# Mutating a minibinder against a bacterial EthD domain-containing protein

The starting design is a 79-residue helical minibinder that sits against its target, a bacterial EthD domain-containing protein, mainly through helix 2 and the loop after it.

Target: MIKISYIMRRLPELSREEFQAYWSEKHPQAVPADAFQTLGVKRYVQVLPLDTAARDLVIGPRTGLVESFDGVAELWVESEEALLRDWSDEKAKEYLKIFFEDEKNFIDWTRSTILVSKENVVMA

Starting design: SKKELRRRMMERFLSGINGLVESGHHQSALLLVFLYLSSSDATREDRVEFGRRVLEIVKNAPEDFRKEVVEEIKKKVNQ

Folding the sequences together gives this model.
Amino acid sequence: MIKISYIMRRLPELSREEFQAYWSEKHPQAVPADAFQTLGVKRYVQVLPLDTAARDLVIGPRTGLVESFDGVAELWVESEEALLRDWSDEKAKEYLKIFFEDEKNFIDWTRSTILVSKENVVMA
Amino acid sequence: SKKELRRRMMERFLSGINGLVESGHHQSALLLVFLYLSSSDATREDRVEFGRRVLEIVKNAPEDFRKEVVEEIKKKVNQ
């Protein structure tokens, strides 16, 4: 499996609450119900940062950490070959276009990043 | 600035398209062509310049692939 980690910061005009509300409520409505199956996404997880005492404990003595992110979208696809597949399917291309355009409503691309990764399970 | 961000977006797409063409992933390259030309951030002038630069990238690629690229450019530049 290949994991895609979209590590996001919000648009400067949004609060974190507004970002997470858009992401949980509006963004799923921008794509048709079959979008993940059509695009070959096997699993999708929204990782929502906690701003609690638990976060402070985990950070511990570390200083100089970069500014916090507002969320991580974690998506799994079967393989790199699944990502590099034939994209001539008009439905799949249109769903990517919709997804891509809707991100401009809440994600600051200039302060976000994407990892395309293999997982190495050290402890299960 | 918005103009600088549009320039960086175009260059990022062109770099990705070039890498995919060089590795033989033509349909993935066509996806990036489609996505750039469909972007609401790209102006008509940006789309024309992008089209010209993509045609240079694919000039030595297989004919069927080049025809698909030309068709996608024609479809989106006239919108």

On helix 2, binder residues L31, F34, L35 and S38 cover a target patch made of W87, K93, L96 and K97. In the following loop, S39, S40 and D41 make polar contacts with the target's E101 and K104. Elsewhere, binder H25, Q27 and L5 rest against target L84, D86 and T110, respectively.

All structures and effects here come from comparing computed models, not from measurements. Each step mutates the baseline, the best binder so far.

## Step 1

Problem: What does L31->R + L35->F + E72->T do to the starting design?

Solution: The variant is expected to be a much weaker binder and has no reliable modelled position. L31 lies against target W87, K93 and L96, and L35 against L96 and K97, while E72 has no lasting contact. A charge beside lysines and a bulkier ring may both suit this patch poorly.

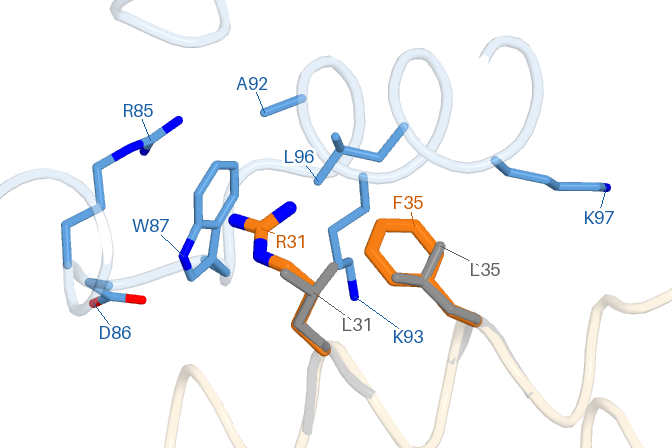
L31->R and L35->F, overlaid on the earlier pose near target W87, K93, L96 and K97, with old side chains gray, new ones orange and target residues blue. Only one of the repeated predictions is pictured each time, with dashes for its possible hydrogen bonds; the text goes by what most predictions agree on, which may be fewer bonds.

## Step 2

Problem: How does F34->I + S40->V + D41->E fare?

Solution: It is predicted to be severely damaging, and the placement becomes uncertain. Isoleucine removes the ring lying on target K93 and K97, and valine lacks the hydroxyl with which S40 hydrogen-bonds to E101 and K104. Glutamate keeps the charge of D41 but may shift its salt bridge to K104.

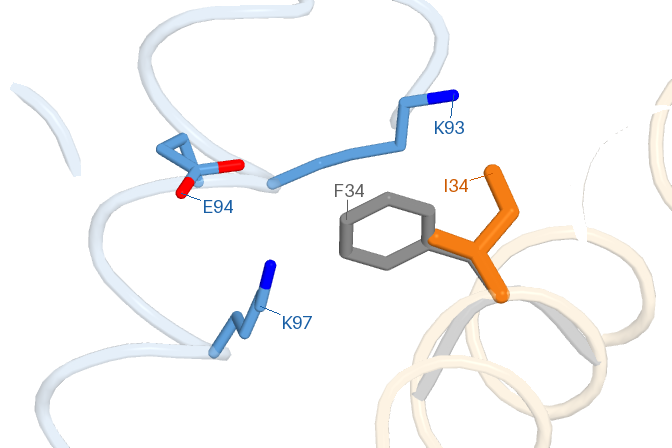
F34->I, overlaid on the earlier pose beside target K93, E94 and K97.

## Step 3

Problem: What follows from F34->Y + S39->T + S40->M?

Solution: A weaker binder is expected, with no dependable pose. Tyrosine preserves the ring, and threonine keeps a hydroxyl that could still reach target K104. Methionine cannot replace the side-chain hydrogen bonds of S40, making it a plausible culprit.

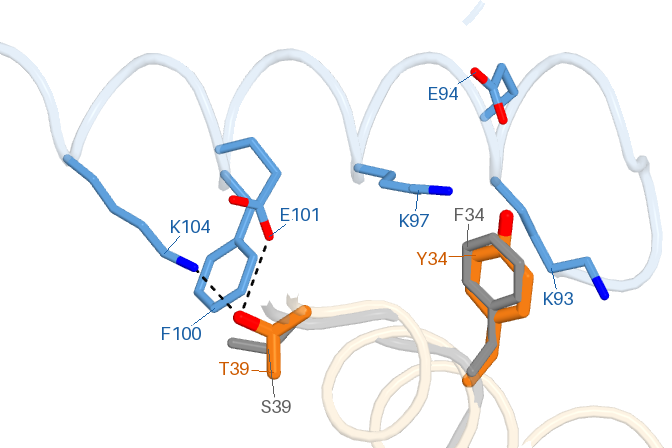
F34->Y and S39->T near target K93, K97, E101 and K104.

## Step 4

Problem: What is the effect of F13->Y + L20->A + Q27->E + L35->I?

Solution: The set is predicted to be very damaging, leaving the binding arrangement unresolved. F13 and L20 only graze target F100 and L84. Glutamate at 27 may be repelled by target D86, and isoleucine branches closer to the backbone than L35, possibly spoiling the fit against L96 and K97.

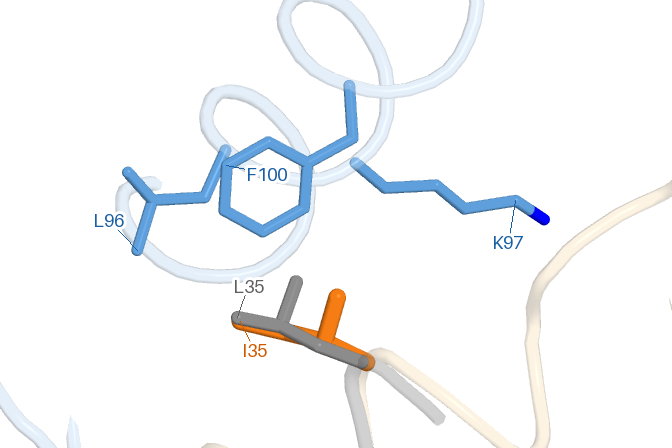
L35->I beside target L96, K97 and F100.

## Step 5

Problem: How does L5->Y + Q27->F + F34->Y + D41->N compare with the baseline?

Solution: This variant is expected to be a weaker binder and cannot be placed with confidence. Rings replace the side chains touching target T110 and D86, and neutral asparagine gives up the salt bridge to K104. Any of these could outweigh whatever Y34 contributes.

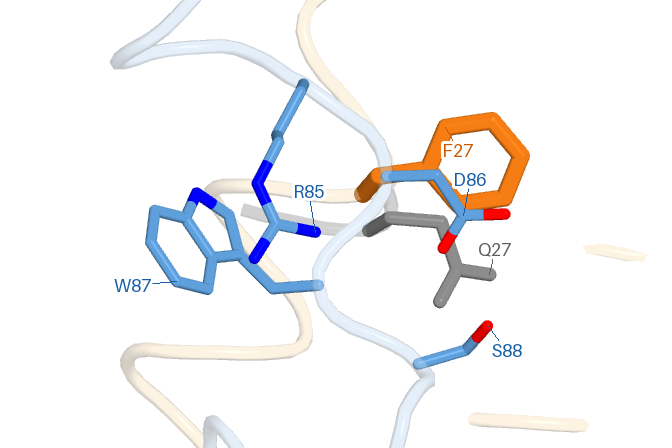
Q27->F near target R85, D86 and W87.

## Step 6

Problem: What happens with S28->W + F34->W + D41->Q?

Solution: A far weaker binder is expected, and no trustworthy pose emerges. S28 only brushes the target around L84 and W87, but tryptophan may need more room than exists there. The ring facing K93 and K97 also grows, and glutamine removes a charge paired with K104.

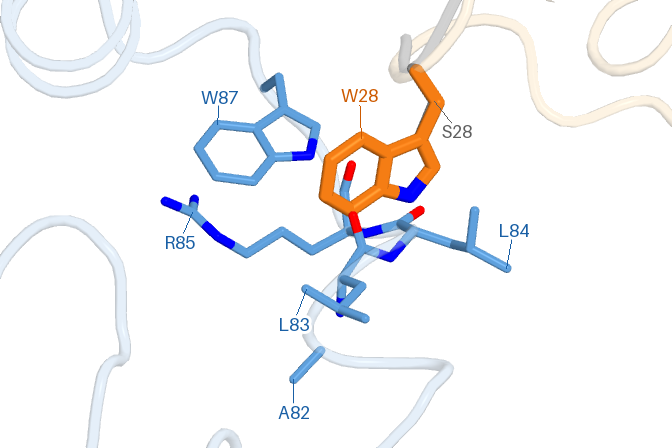
S28->W, overlaid on the earlier pose near target L83, L84, R85 and W87.

## Step 7

Problem: What does Q27->E + F34->L + D41->E do?

Solution: Conservative as they look, these mutations together are predicted to be highly damaging, with the pose left in doubt. An acid again replaces the glutamine beside target D86, and leucine offers K93 and K97 no flat face. The longer acid at 41 may also meet K104 less well.

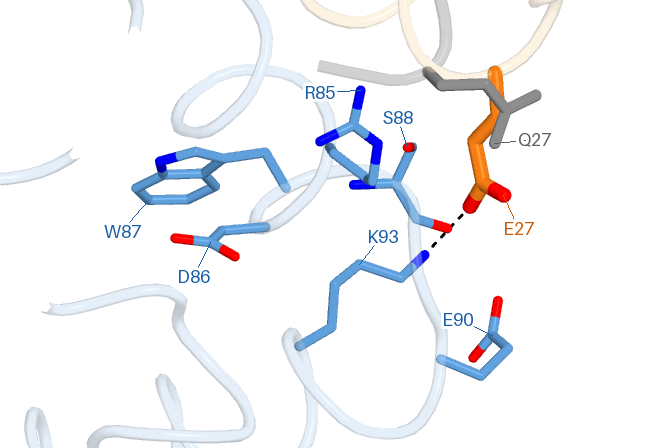
Q27->E near target D86, S88, E90 and K93.

## Step 8

Problem: How does Q27->Y + S28->V + S40->N + D41->Y turn out?

Solution: The result is expected to be a much weaker binder, with no settled placement. Both ends of the interface change: added bulk may crowd the target's L84 to W87 loop, while asparagine and tyrosine may disrupt the bonds to E101 and K104.

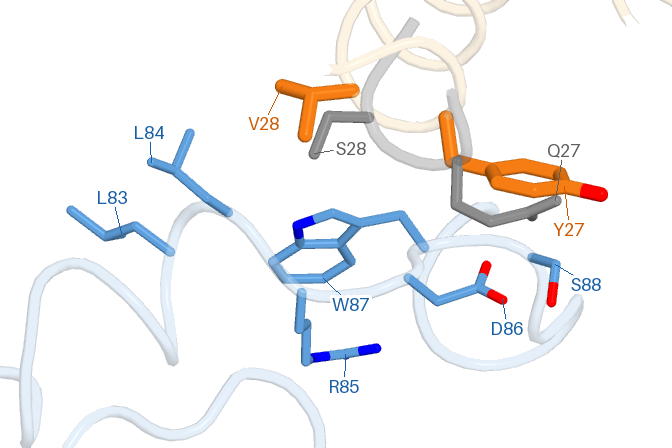
Q27->Y and S28->V near target L84, R85, D86 and W87.

## Step 9

Problem: What comes of F34->Y + S39->D + E71->A?

Solution: The combination is predicted to be advantageous and becomes the baseline. Y34 keeps the packing on target K93 and K97. D39 turns a hydrogen bond with K104 into a salt bridge and touches F100, though it sits near the like-charged E101. Position 71 makes no steady contact either way. The new charge pair is a plausible source of the gain, but is not isolated. Unlike steps 3 and 5, this step introduces Y34 with S40 and D41 intact.

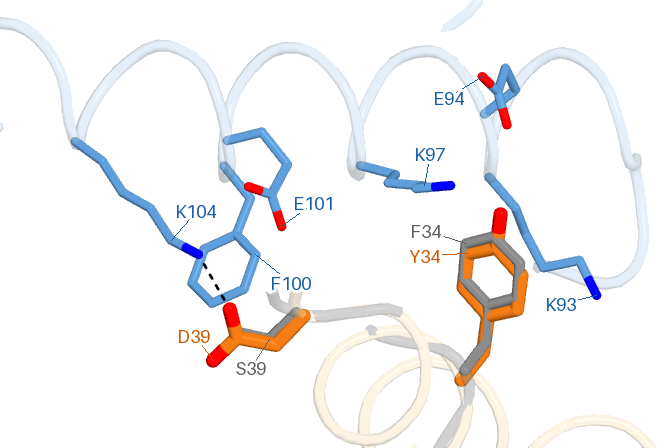
F34->Y and S39->D near target K93, K97, F100, E101 and K104.

## Step 10

Problem: What is the effect of N18->R + A42->V + V48->I?

Solution: These mutations are predicted to be tolerated, with little change, so the baseline stays. None of the three positions holds a contact with the target before or after. Binder L5 loses touch with target T110, suggesting that this contact matters little.

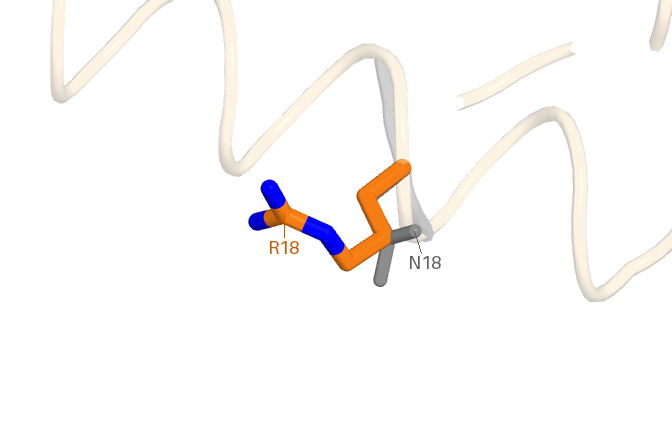
N18->R, with no target residue close enough to be drawn.

## Step 11

Problem: How does S28->D + L31->V + L35->F fare?

Solution: A much weaker binder is expected. S28 hydrogen-bonds to the backbone of target L84, whereas D28 bonds to that of W87 and brings its charge near D86. V31 trades L96 for S88, F35 trades K97 for K93 and F100, and binder S38 gains a backbone hydrogen bond to K97. Repulsion and poorer packing may outweigh the new contacts.

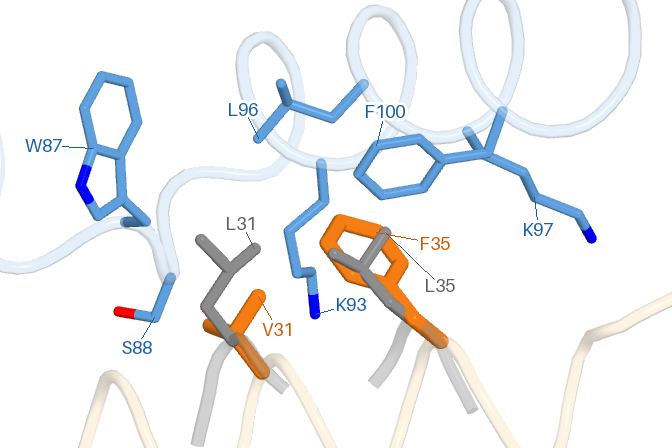
L35->F and L31->V near target W87, K93, L96 and F100.

## Step 12

Problem: What follows from L31->Y + S38->D + S40->L?

Solution: The trio is predicted to be severely damaging, and the pose is no longer reliable. Tyrosine may be too large for the space L31 fills against target W87 and L96, and leucine removes the hydroxyl facing E101. D38 could in principle pair with K97, but any benefit is hidden.

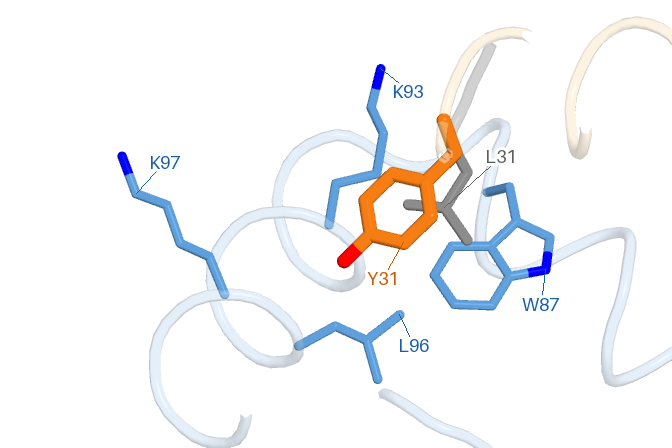
L31->Y beside target W87, K93, L96 and K97.

## Step 13

Problem: What does L30->P + A42->V + R47->K do?

Solution: This variant is expected to be a stronger binder and is carried forward. None of these positions has a steady target contact, old or new. However, binder Q27 gains a hydrogen bond to the backbone of target L84 and packs against R85, and S28 now rests on L84. The L5 contact with T110 and the L31 contact with K93 disappear. Proline often bends a helix, so P30 may reseat the start of helix 2, though its role is unproven.

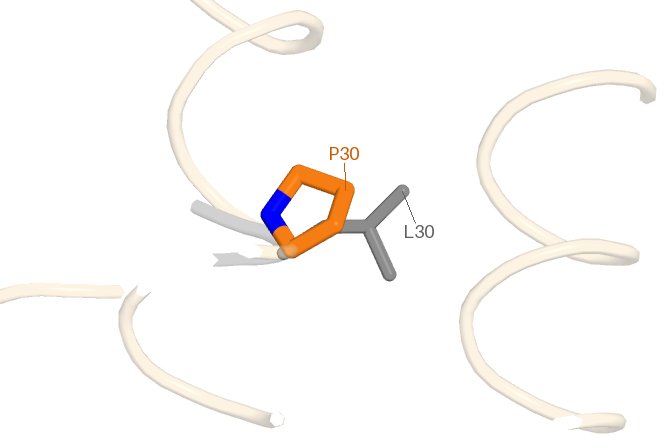
L30->P, with no target residue close enough to be drawn.

## Step 14

Problem: What happens with E4->A + R12->Q + A61->S + E68->K?

Solution: The set is predicted to be advantageous and becomes the baseline. On helix 4, E68 only skims target S88, whereas K68 hydrogen-bonds to it and forms a salt bridge with D86. The other positions remain without steady contacts, so the charge reversal is the likeliest, though not isolated, explanation.

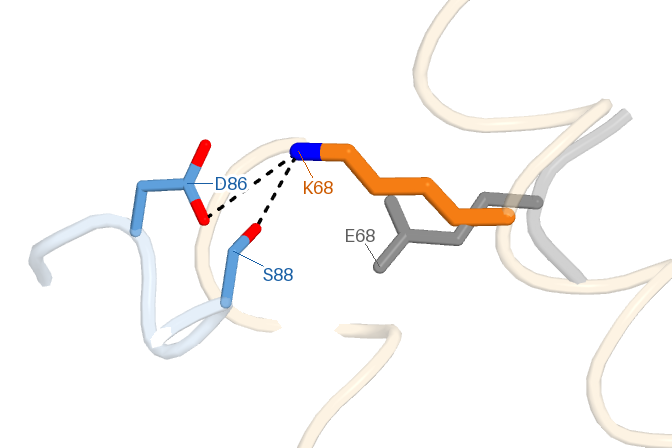
E68->K beside target D86 and S88.

## Step 15

Problem: How does S28->E + Y34->W + S38->T compare with the baseline?

Solution: Expect a far weaker binder, with an uncertain placement. Glutamate puts a long acid where S28 nestles against target L84. Tryptophan removes the hydroxyl of Y34, which by now hydrogen-bonds to E94 while the ring lies on K93. Threonine adds a methyl group that might crowd K97.

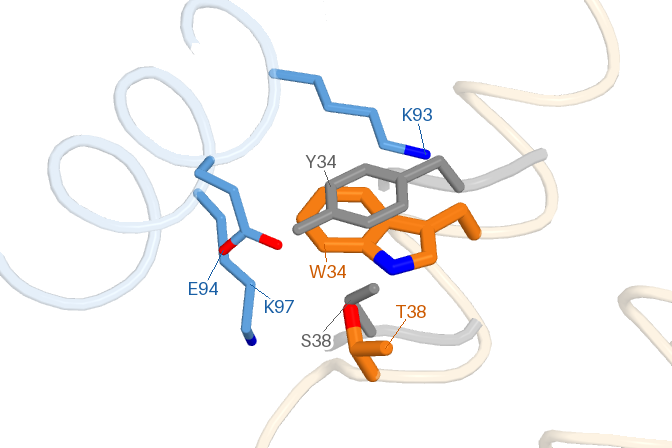
Y34->W and S38->T near target K93, E94 and K97.

## Step 16

Problem: What is the effect of L31->R + D39->P + S40->D?

Solution: It is predicted to be very damaging, and no convincing pose remains. Arginine replaces the hydrophobic contact with target W87 and L96, and proline removes a salt bridge to K104. Aspartate at 40 may be repelled by E101, which the serine hydrogen-bonds.

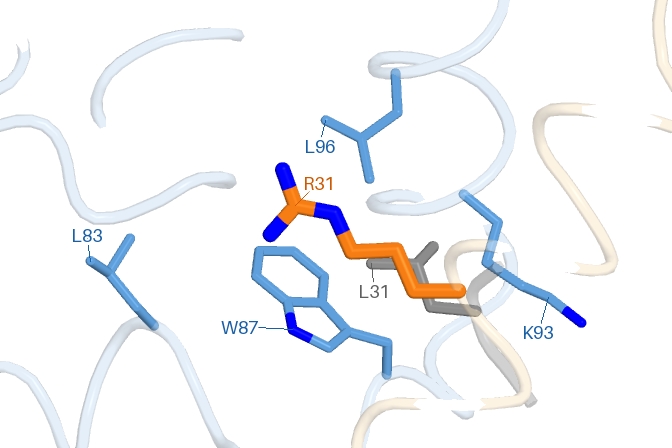
L31->R near target L83, W87, K93 and L96.

## The final design

The best design combines the mutations of steps 9, 13 and 14. It is expected to be a much stronger binder than the start, and its interface is modelled with confidence.

Final design: SKKALRRRMMEQFLSGINGLVESGHHQSAPLLVYLYLSDSDVTREDKVEFGRRVLEIVKNSPEDFRKKVVAEIKKKVNQ

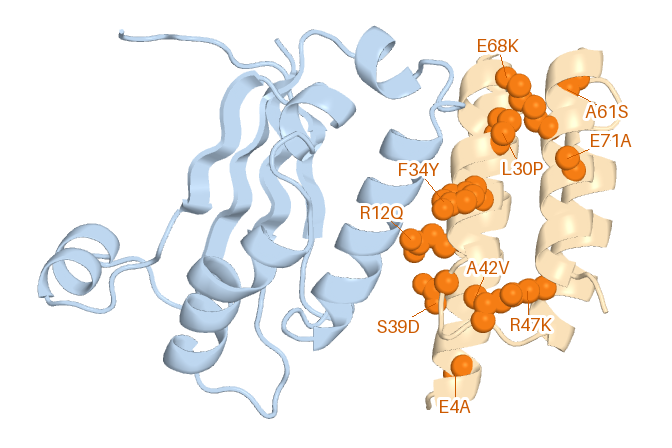
The final complex, with the target pale blue, the binder pale orange and side chains that differ from the start as orange spheres.

## What this target wants

The predictions favor leucines at binder positions 31 and 35, against target W87, L96, K97 and F100. Beside them, they favor a tyrosine at 34 that lies on K93 and reaches E94, and a small serine at 38 against K97. At one end, D39 and D41 pair with target K104 while S40 hydrogen-bonds to E101 and K104. At the other, neutral H25, Q27 and S28 fit the target loop around L84, and K68 meets D86 and S88.

Because mutations always come in groups, the warnings are inferences. The models argue against acids or bulk at 27 and 28, replacing either leucine, aliphatic side chains or tryptophan at 34, and giving up S40 or D41.